The target is the DNA polymerase beta domain region of a bacterial protein. Its binding site combines helical surface, around L9 and from Y63 to L68, with loops at the N-terminus, around S38 and after L68.

Target sequence: MDRQGVLDLLDAHRDRLDEFAVKALFLFGSVARDEARSDSDVDFLVEFDRPVGLFTLLGLKAYLEELLGCSVDVGTPSSLRPHLRERVLREAVRAI

The binder is a nanobody, numbered sequentially along its chain rather than by an antibody scheme.

Starting sequence: EVQLVESGGGLVQAGGSLRLSCVASGISSGAYGAAWYRQPPGNERDWVATITNLATAYADSVKGRFTVSRDNAKNTLYLQMNSLEPEDTATYYCWDIRRKIWGQGTLVTVSS

Backbone model:
Amino acid sequence: MDRQGVLDLLDAHRDRLDEFAVKALFLFGSVARDEARSDSDVDFLVEFDRPVGLFTLLGLKAYLEELLGCSVDVGTPSSLRPHLRERVLREAVRAI
Amino acid sequence: EVQLVESGGGLVQAGGSLRLSCVASGISSGAYGAAWYRQPPGNERDWVATITNLATAYADSVKGRFTVSRDNAKNTLYLQMNSLEPEDTATYYCWDIRRKIWGQGTLVTVSS
């Protein structure tokens, strides 16, 4: 699935993402660069609108995997290592 | 051993329609998605469409013209292709996302 396909699916399912307390969702990695292969993971950064537990994050990951039909990695901006942060934020594409 | 077998390709005039089928031997659990890709002559495989338990998605170049569907009882993935254009000429492959296997491909040639 290419970048625009991911963005379109996420926009169409915005109401369910709100149920996970998602304030913003960013796409990064190979899909964000339009370099995805058939076996590529889809990488997200999430900002929540309130503090959430690990189970909310795992639930969001599982939902995104079912929605997109492939492996998904979900992290938060605060979990990025400092020396990787600039590259990731430069390539990130806002999906929600 | 799981195998994917595409069929339904052929020669069609521009503006015409074709329906591709992809039959899986063994189990398609339906737990994860399946997809169609295409490889134009001399080019890489491009994503065409994906179907999951929750949704379908399409490349911009085929939106409104192509429809992906599946029949889990028959372990069959379909691609309905309408309003075909010469740029749709390619070998079409089905892809099982979970098993990471390709079918053999079926050639579609669209003449002007």

All structures and binding changes here are computed, and none is confirmed by measurement. Each variant is compared with the parent sequence, meaning the best design so far.

What does L54K do in the binder's CDR2?

Prediction: Affinity decreases sharply. The parent's leucine rests against target Y63, E66 and L67, whereas the variant cannot be placed reliably. Despite the nearby glutamate, this largely hydrophobic patch probably suits a charged side chain poorly.

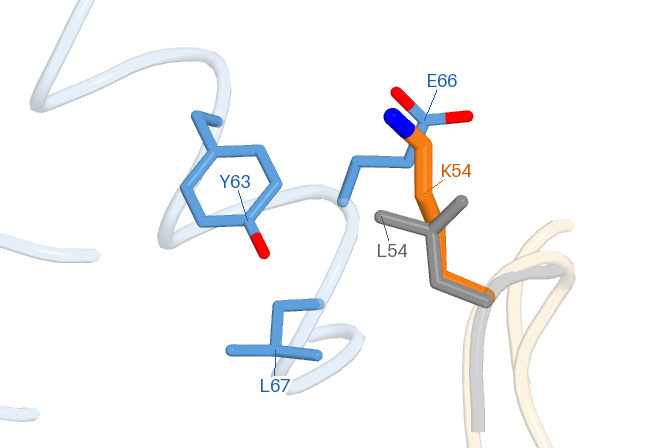
L54K laid onto the parent's pose near target Y63, E66 and L67, with the old side chain gray, the new one orange and target residues blue. Only one of the repeated predictions is pictured each time, with dashes for its possible hydrogen bonds; the discussion ignores those that don't recur across predictions.

How does T52D, also in CDR2, fare?

Prediction: A large decrease in affinity follows. Threonine hydrogen-bonds to the backbone of target E66 and L67 and nestles against L67, L68 and G69. With aspartate, no dependable pose emerges. It likely lacks the hydrogen-bond donor needed by the carbonyls at this helix end.

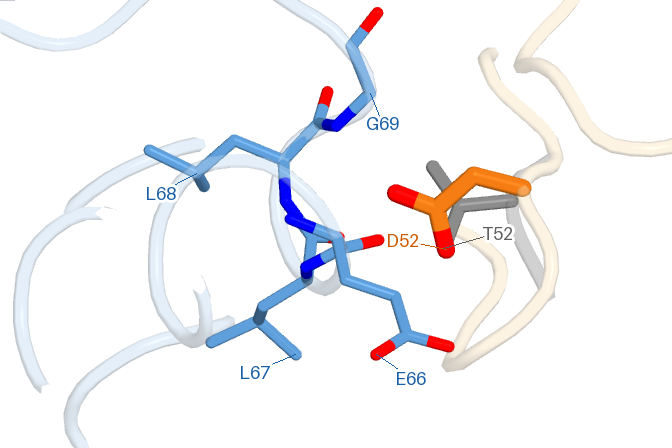
T52D overlaid on the parent's pose, with target E66 through G69.

What about Y32K in CDR1?

Prediction: Affinity decreases greatly. Neither side chain keeps steady contact with the target, and binder N53 even gains a hydrogen bond to target E66. The contacts do not explain the loss.

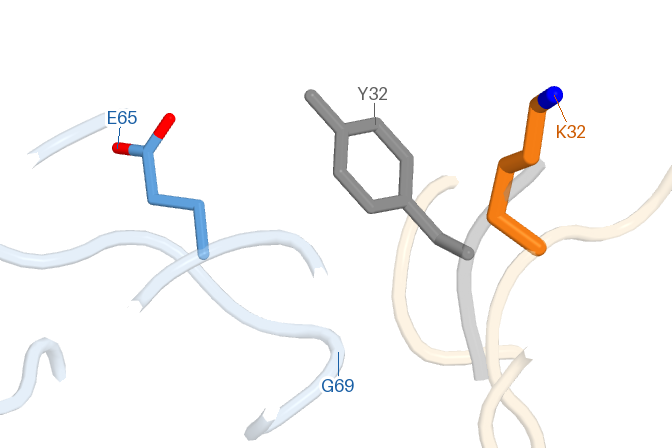
Y32K with target E65 and G69.

What follows from A55M in CDR2?

Prediction: Here affinity decreases steeply. Alanine touches target L9, while the methionine variant has no trustworthy pose. Both are hydrophobic, so limited room is the plausible cause.

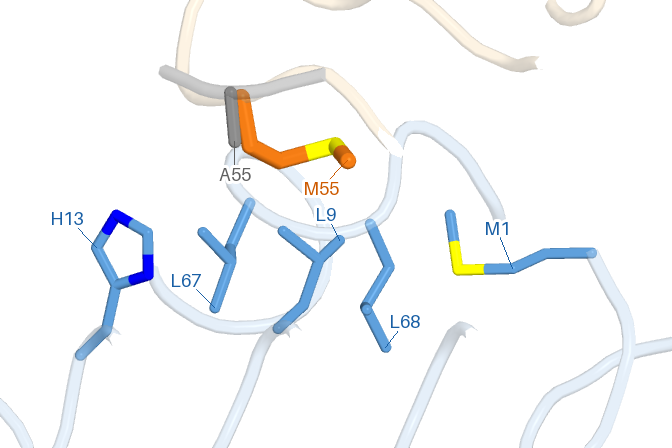
A55M overlaid on the parent's pose, with target M1, L9, H13, L67 and L68.

What happens with G33E/T50L, spanning CDR1 and CDR2?

Prediction: The pair decreases affinity substantially. In the parent, G33 grazes target G69 and T50 lies against target M1. The variant's placement is uncertain. Either larger side chain might crowd the interface, and their effects cannot be separated.

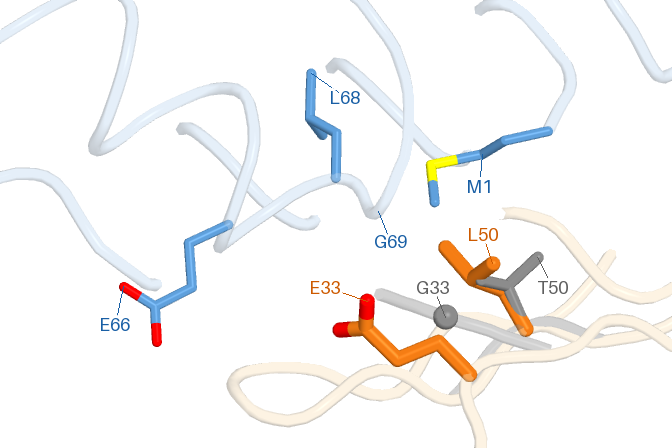
G33E/T50L overlaid on the parent's pose, with target M1, E66, L68 and G69.

And G33N/N53K, in the same loops?

Prediction: Affinity decreases by a wide margin. Binder G33 and N53 only brush target G69 and E66, respectively, yet replacing both leaves no reliable complex. Lightly contacting residues may still shape their loops, though this variant cannot tell us which matters.

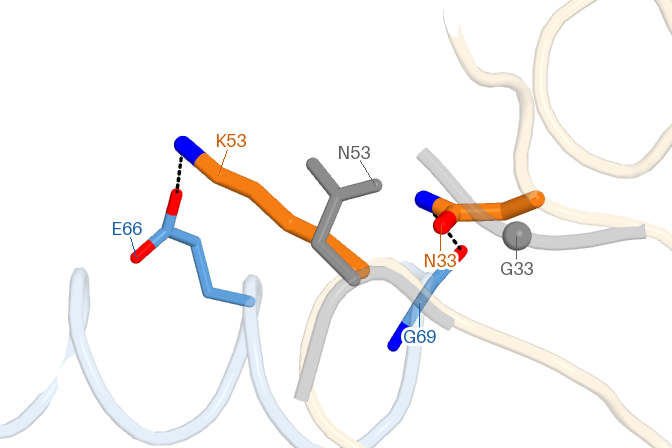
G33N/N53K with target E66 and G69.

What is the effect of T52Y/L54F in CDR2?

Prediction: There is a large decrease in affinity. The parent's threonine and leucine fit against the target from Y63 to G69, but the aromatic pair yields no convincing pose. The rings may be too bulky, although neither can be blamed individually.

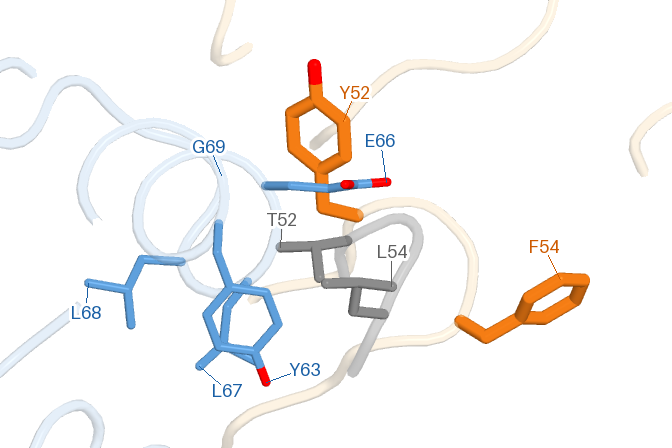
T52Y/L54F overlaid on the parent's pose, with target Y63 and E66 through G69.

Where does W95S in CDR3 lead?

Prediction: Affinity decreases dramatically. Tryptophan covers target S38 and D39 and hydrogen-bonds to the S38 backbone; serine makes no lasting contact. Binder T52 also loses target L68, and a new salt bridge from binder E44 to target R37 does not compensate. The broad indole ring appears to anchor this loop.

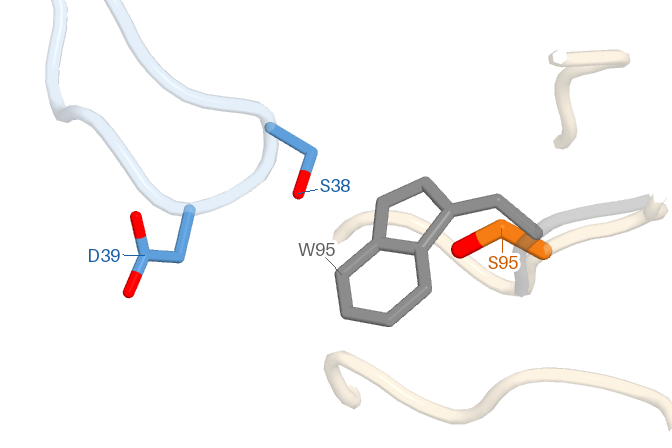
W95S with target S38 and D39.

What does N53K do by itself?

Prediction: Alone, it decreases affinity heavily. Asparagine's glancing contact with target E66 gives way to an unresolved pose. This substitution could account for the earlier G33N/N53K result, and it shows that a nearby acid does not guarantee a useful salt bridge.

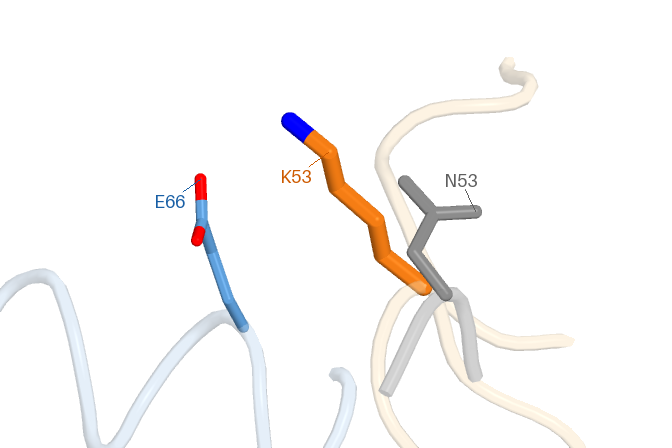
N53K with target E66.

How does A31G/L54V, in CDR1 and CDR2, compare?

Prediction: Affinity decreases strongly. Binder position 31 has no stable contact either way. Valine retains target E66 and L67 but no longer reaches Y63. Leucine's reach may therefore matter, although glycine could also loosen CDR1.

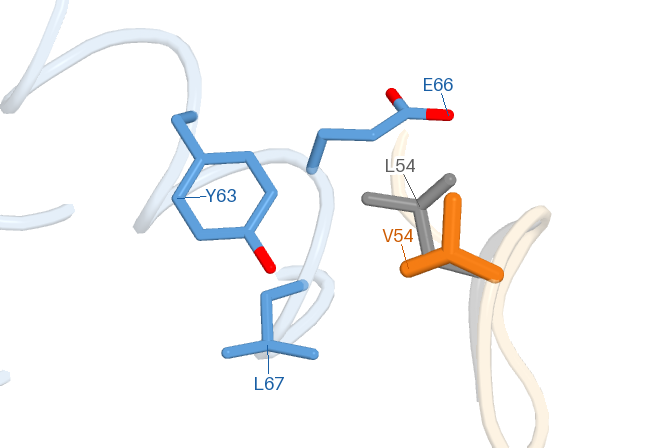
L54V with target Y63, E66 and L67.

What comes of T50K/A55E in CDR2?

Prediction: The result is a major decrease in affinity. Small residues facing target M1 and L9 become long, charged ones, and the binder finds no credible pose. Both size and charge seem ill suited to these hydrophobic partners, but neither substitution is isolated.

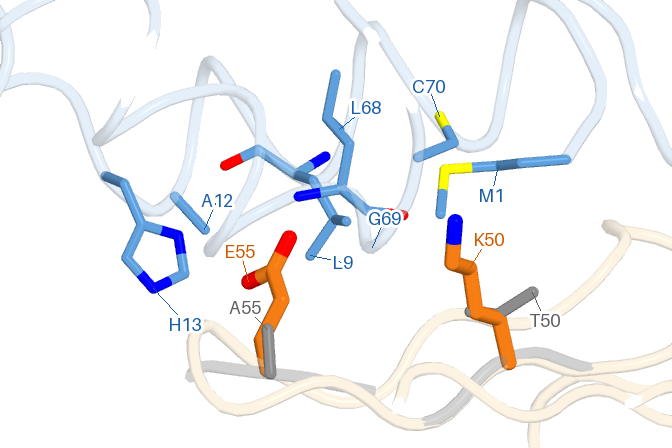
T50K/A55E overlaid on the parent's pose, with target residues including M1, L9, H13 and L68.

What about S28A/I97K, in CDR1 and CDR3?

Prediction: Affinity increases. Binder position 28 makes no steady contact before or after. Isoleucine touches target G69 and C70, lysine keeps only C70, and binder K100 loses target D39. These losses do not explain the gain, and neither substitution can claim it alone. Both enter the parent sequence.

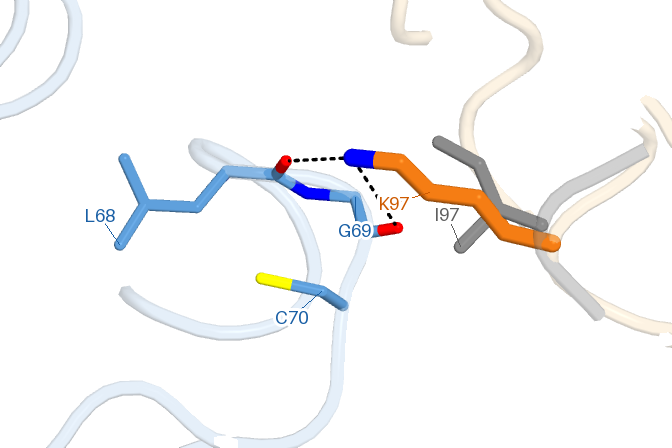
I97K with target L68, G69 and C70.

What happens at that CDR3 position with K97Q?

Prediction: This substitution increases affinity. Glutamine touches target C70 just as lysine does, so the contacts offer no clear reason. A neutral amide may sit more comfortably than a charge beside the loop's backbone. Q97 is carried forward.

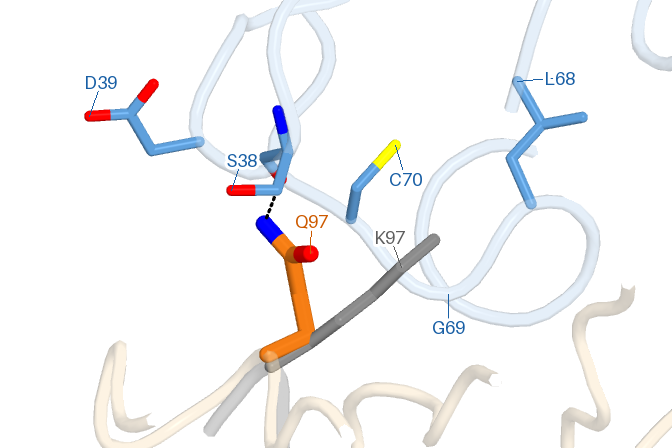
K97Q with target S38, D39, L68, G69 and C70.

How does Y32G/K100R, in CDR1 and CDR3, perform?

Prediction: Affinity decreases. In the current parent, Y32 leans on target G69 and C70. Glycine gives up these contacts, and binder G33 loses its backbone hydrogen bond to G69. Binder position 100 trades contact with target D39 for a salt bridge to D41, while binder Y37 bonds to the target M1 backbone and Q97 reaches G69. The CDR1 losses may outweigh these gains, though the substitutions are not separated.

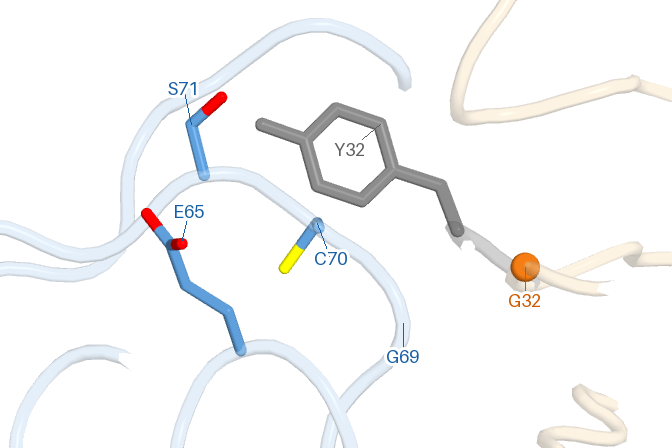
Y32G with target E65, G69, C70 and S71.

What does N53Q do in CDR2?

Prediction: It decreases affinity. Both amides merely skim target E66, but the backbone hydrogen bond between binder G33 and target G69 disappears. Taken with N53K, this suggests that longer side chains here disturb the surrounding fit.

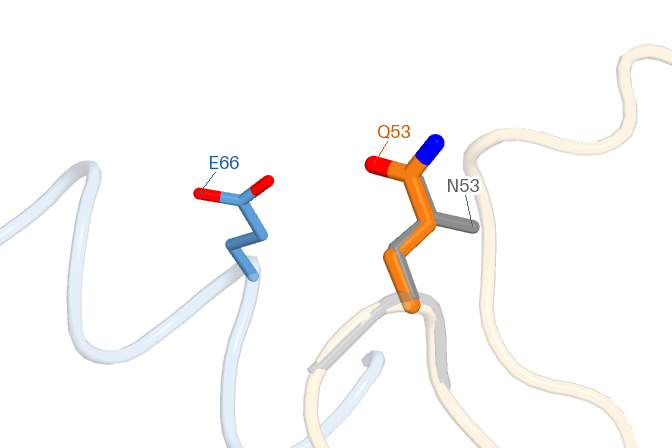
N53Q with target E66.

What is the outcome of A57V in CDR2?

Prediction: Affinity is essentially unchanged. Valine keeps alanine's contacts with target M1 and L9 and adds G5. There seems to be room for it, but little reward, so the parent sequence stays as it is.

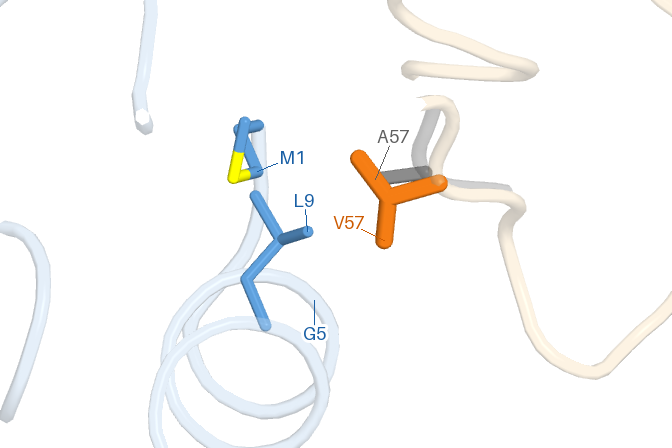
A57V with target M1, G5 and L9.

And A57V/R98W, in CDR2 and CDR3?

Prediction: Together they increase affinity. Valine again meets target M1, G5 and L9. Arginine has no steady partner, whereas tryptophan lies across target E65, G69, C70 and S71 and hydrogen-bonds to the G69 backbone. Binder Q97 gains hydrogen bonds to the backbone of target L68 and G69, and binder Y37 to that of M1. Meanwhile, binder Y32 loses G69 and C70, and G33 loses its bond to G69, so CDR3 seems to take over this loop from CDR1. Since A57V alone is neutral, R98W probably drives the gain. Both are kept.

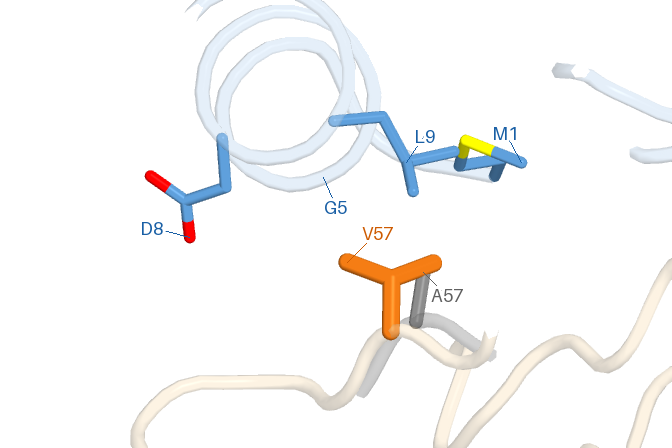
A57V with target M1, G5, D8 and L9.

This variant, S28A/A57V/I97Q/R98W relative to the start, is the best overall, with a confidently modelled interface and much higher predicted affinity than the starting design.

Final sequence: EVQLVESGGGLVQAGGSLRLSCVASGIASGAYGAAWYRQPPGNERDWVATITNLATVYADSVKGRFTVSRDNAKNTLYLQMNSLEPEDTATYYCWDQWRKIWGQGTLVTVSS

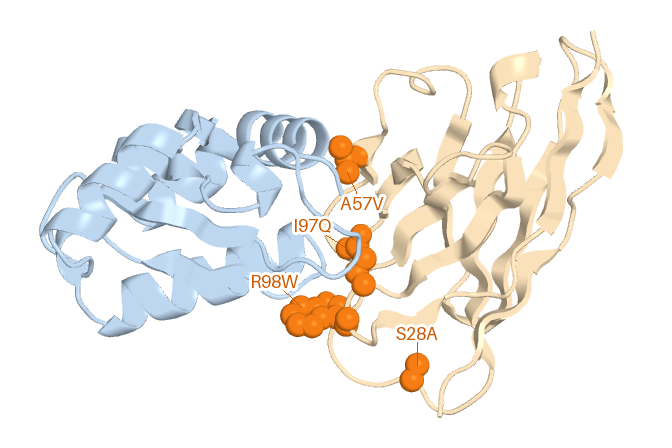
The final complex, with the target pale blue, the binder pale orange and side chains that differ from the start as orange spheres.

What, then, does this target want from a binder? Along the helix ending at target L68, the predictions favor a small hydrogen-bond donor at binder T52 and a leucine-sized hydrophobic side chain at L54. Facing target M1 and L9, they favor compact residues: T50, A55, and alanine or valine at 57. The target's loops suit CDR3 side chains that can bond to backbone, with W95 at S38, and neutral Q97 and broad W98 around G69.

The framework supports this fit in the model, although no variant tests it directly. Binder W47 covers the target's N-terminus, Y37 and W102 flank target S38, and K63 pairs with target D8.

The predictions argue against charge at binder 52 or 54, bulk at 55, longer side chains at 53, and shrinking W95. Replacing Y32 and enlarging G33 or T50 also warrant caution, though the evidence for the latter pair comes only from combined substitutions. Overall, they favor close shape matching and backbone hydrogen bonds over adding positive charge simply because the target's surface is acidic.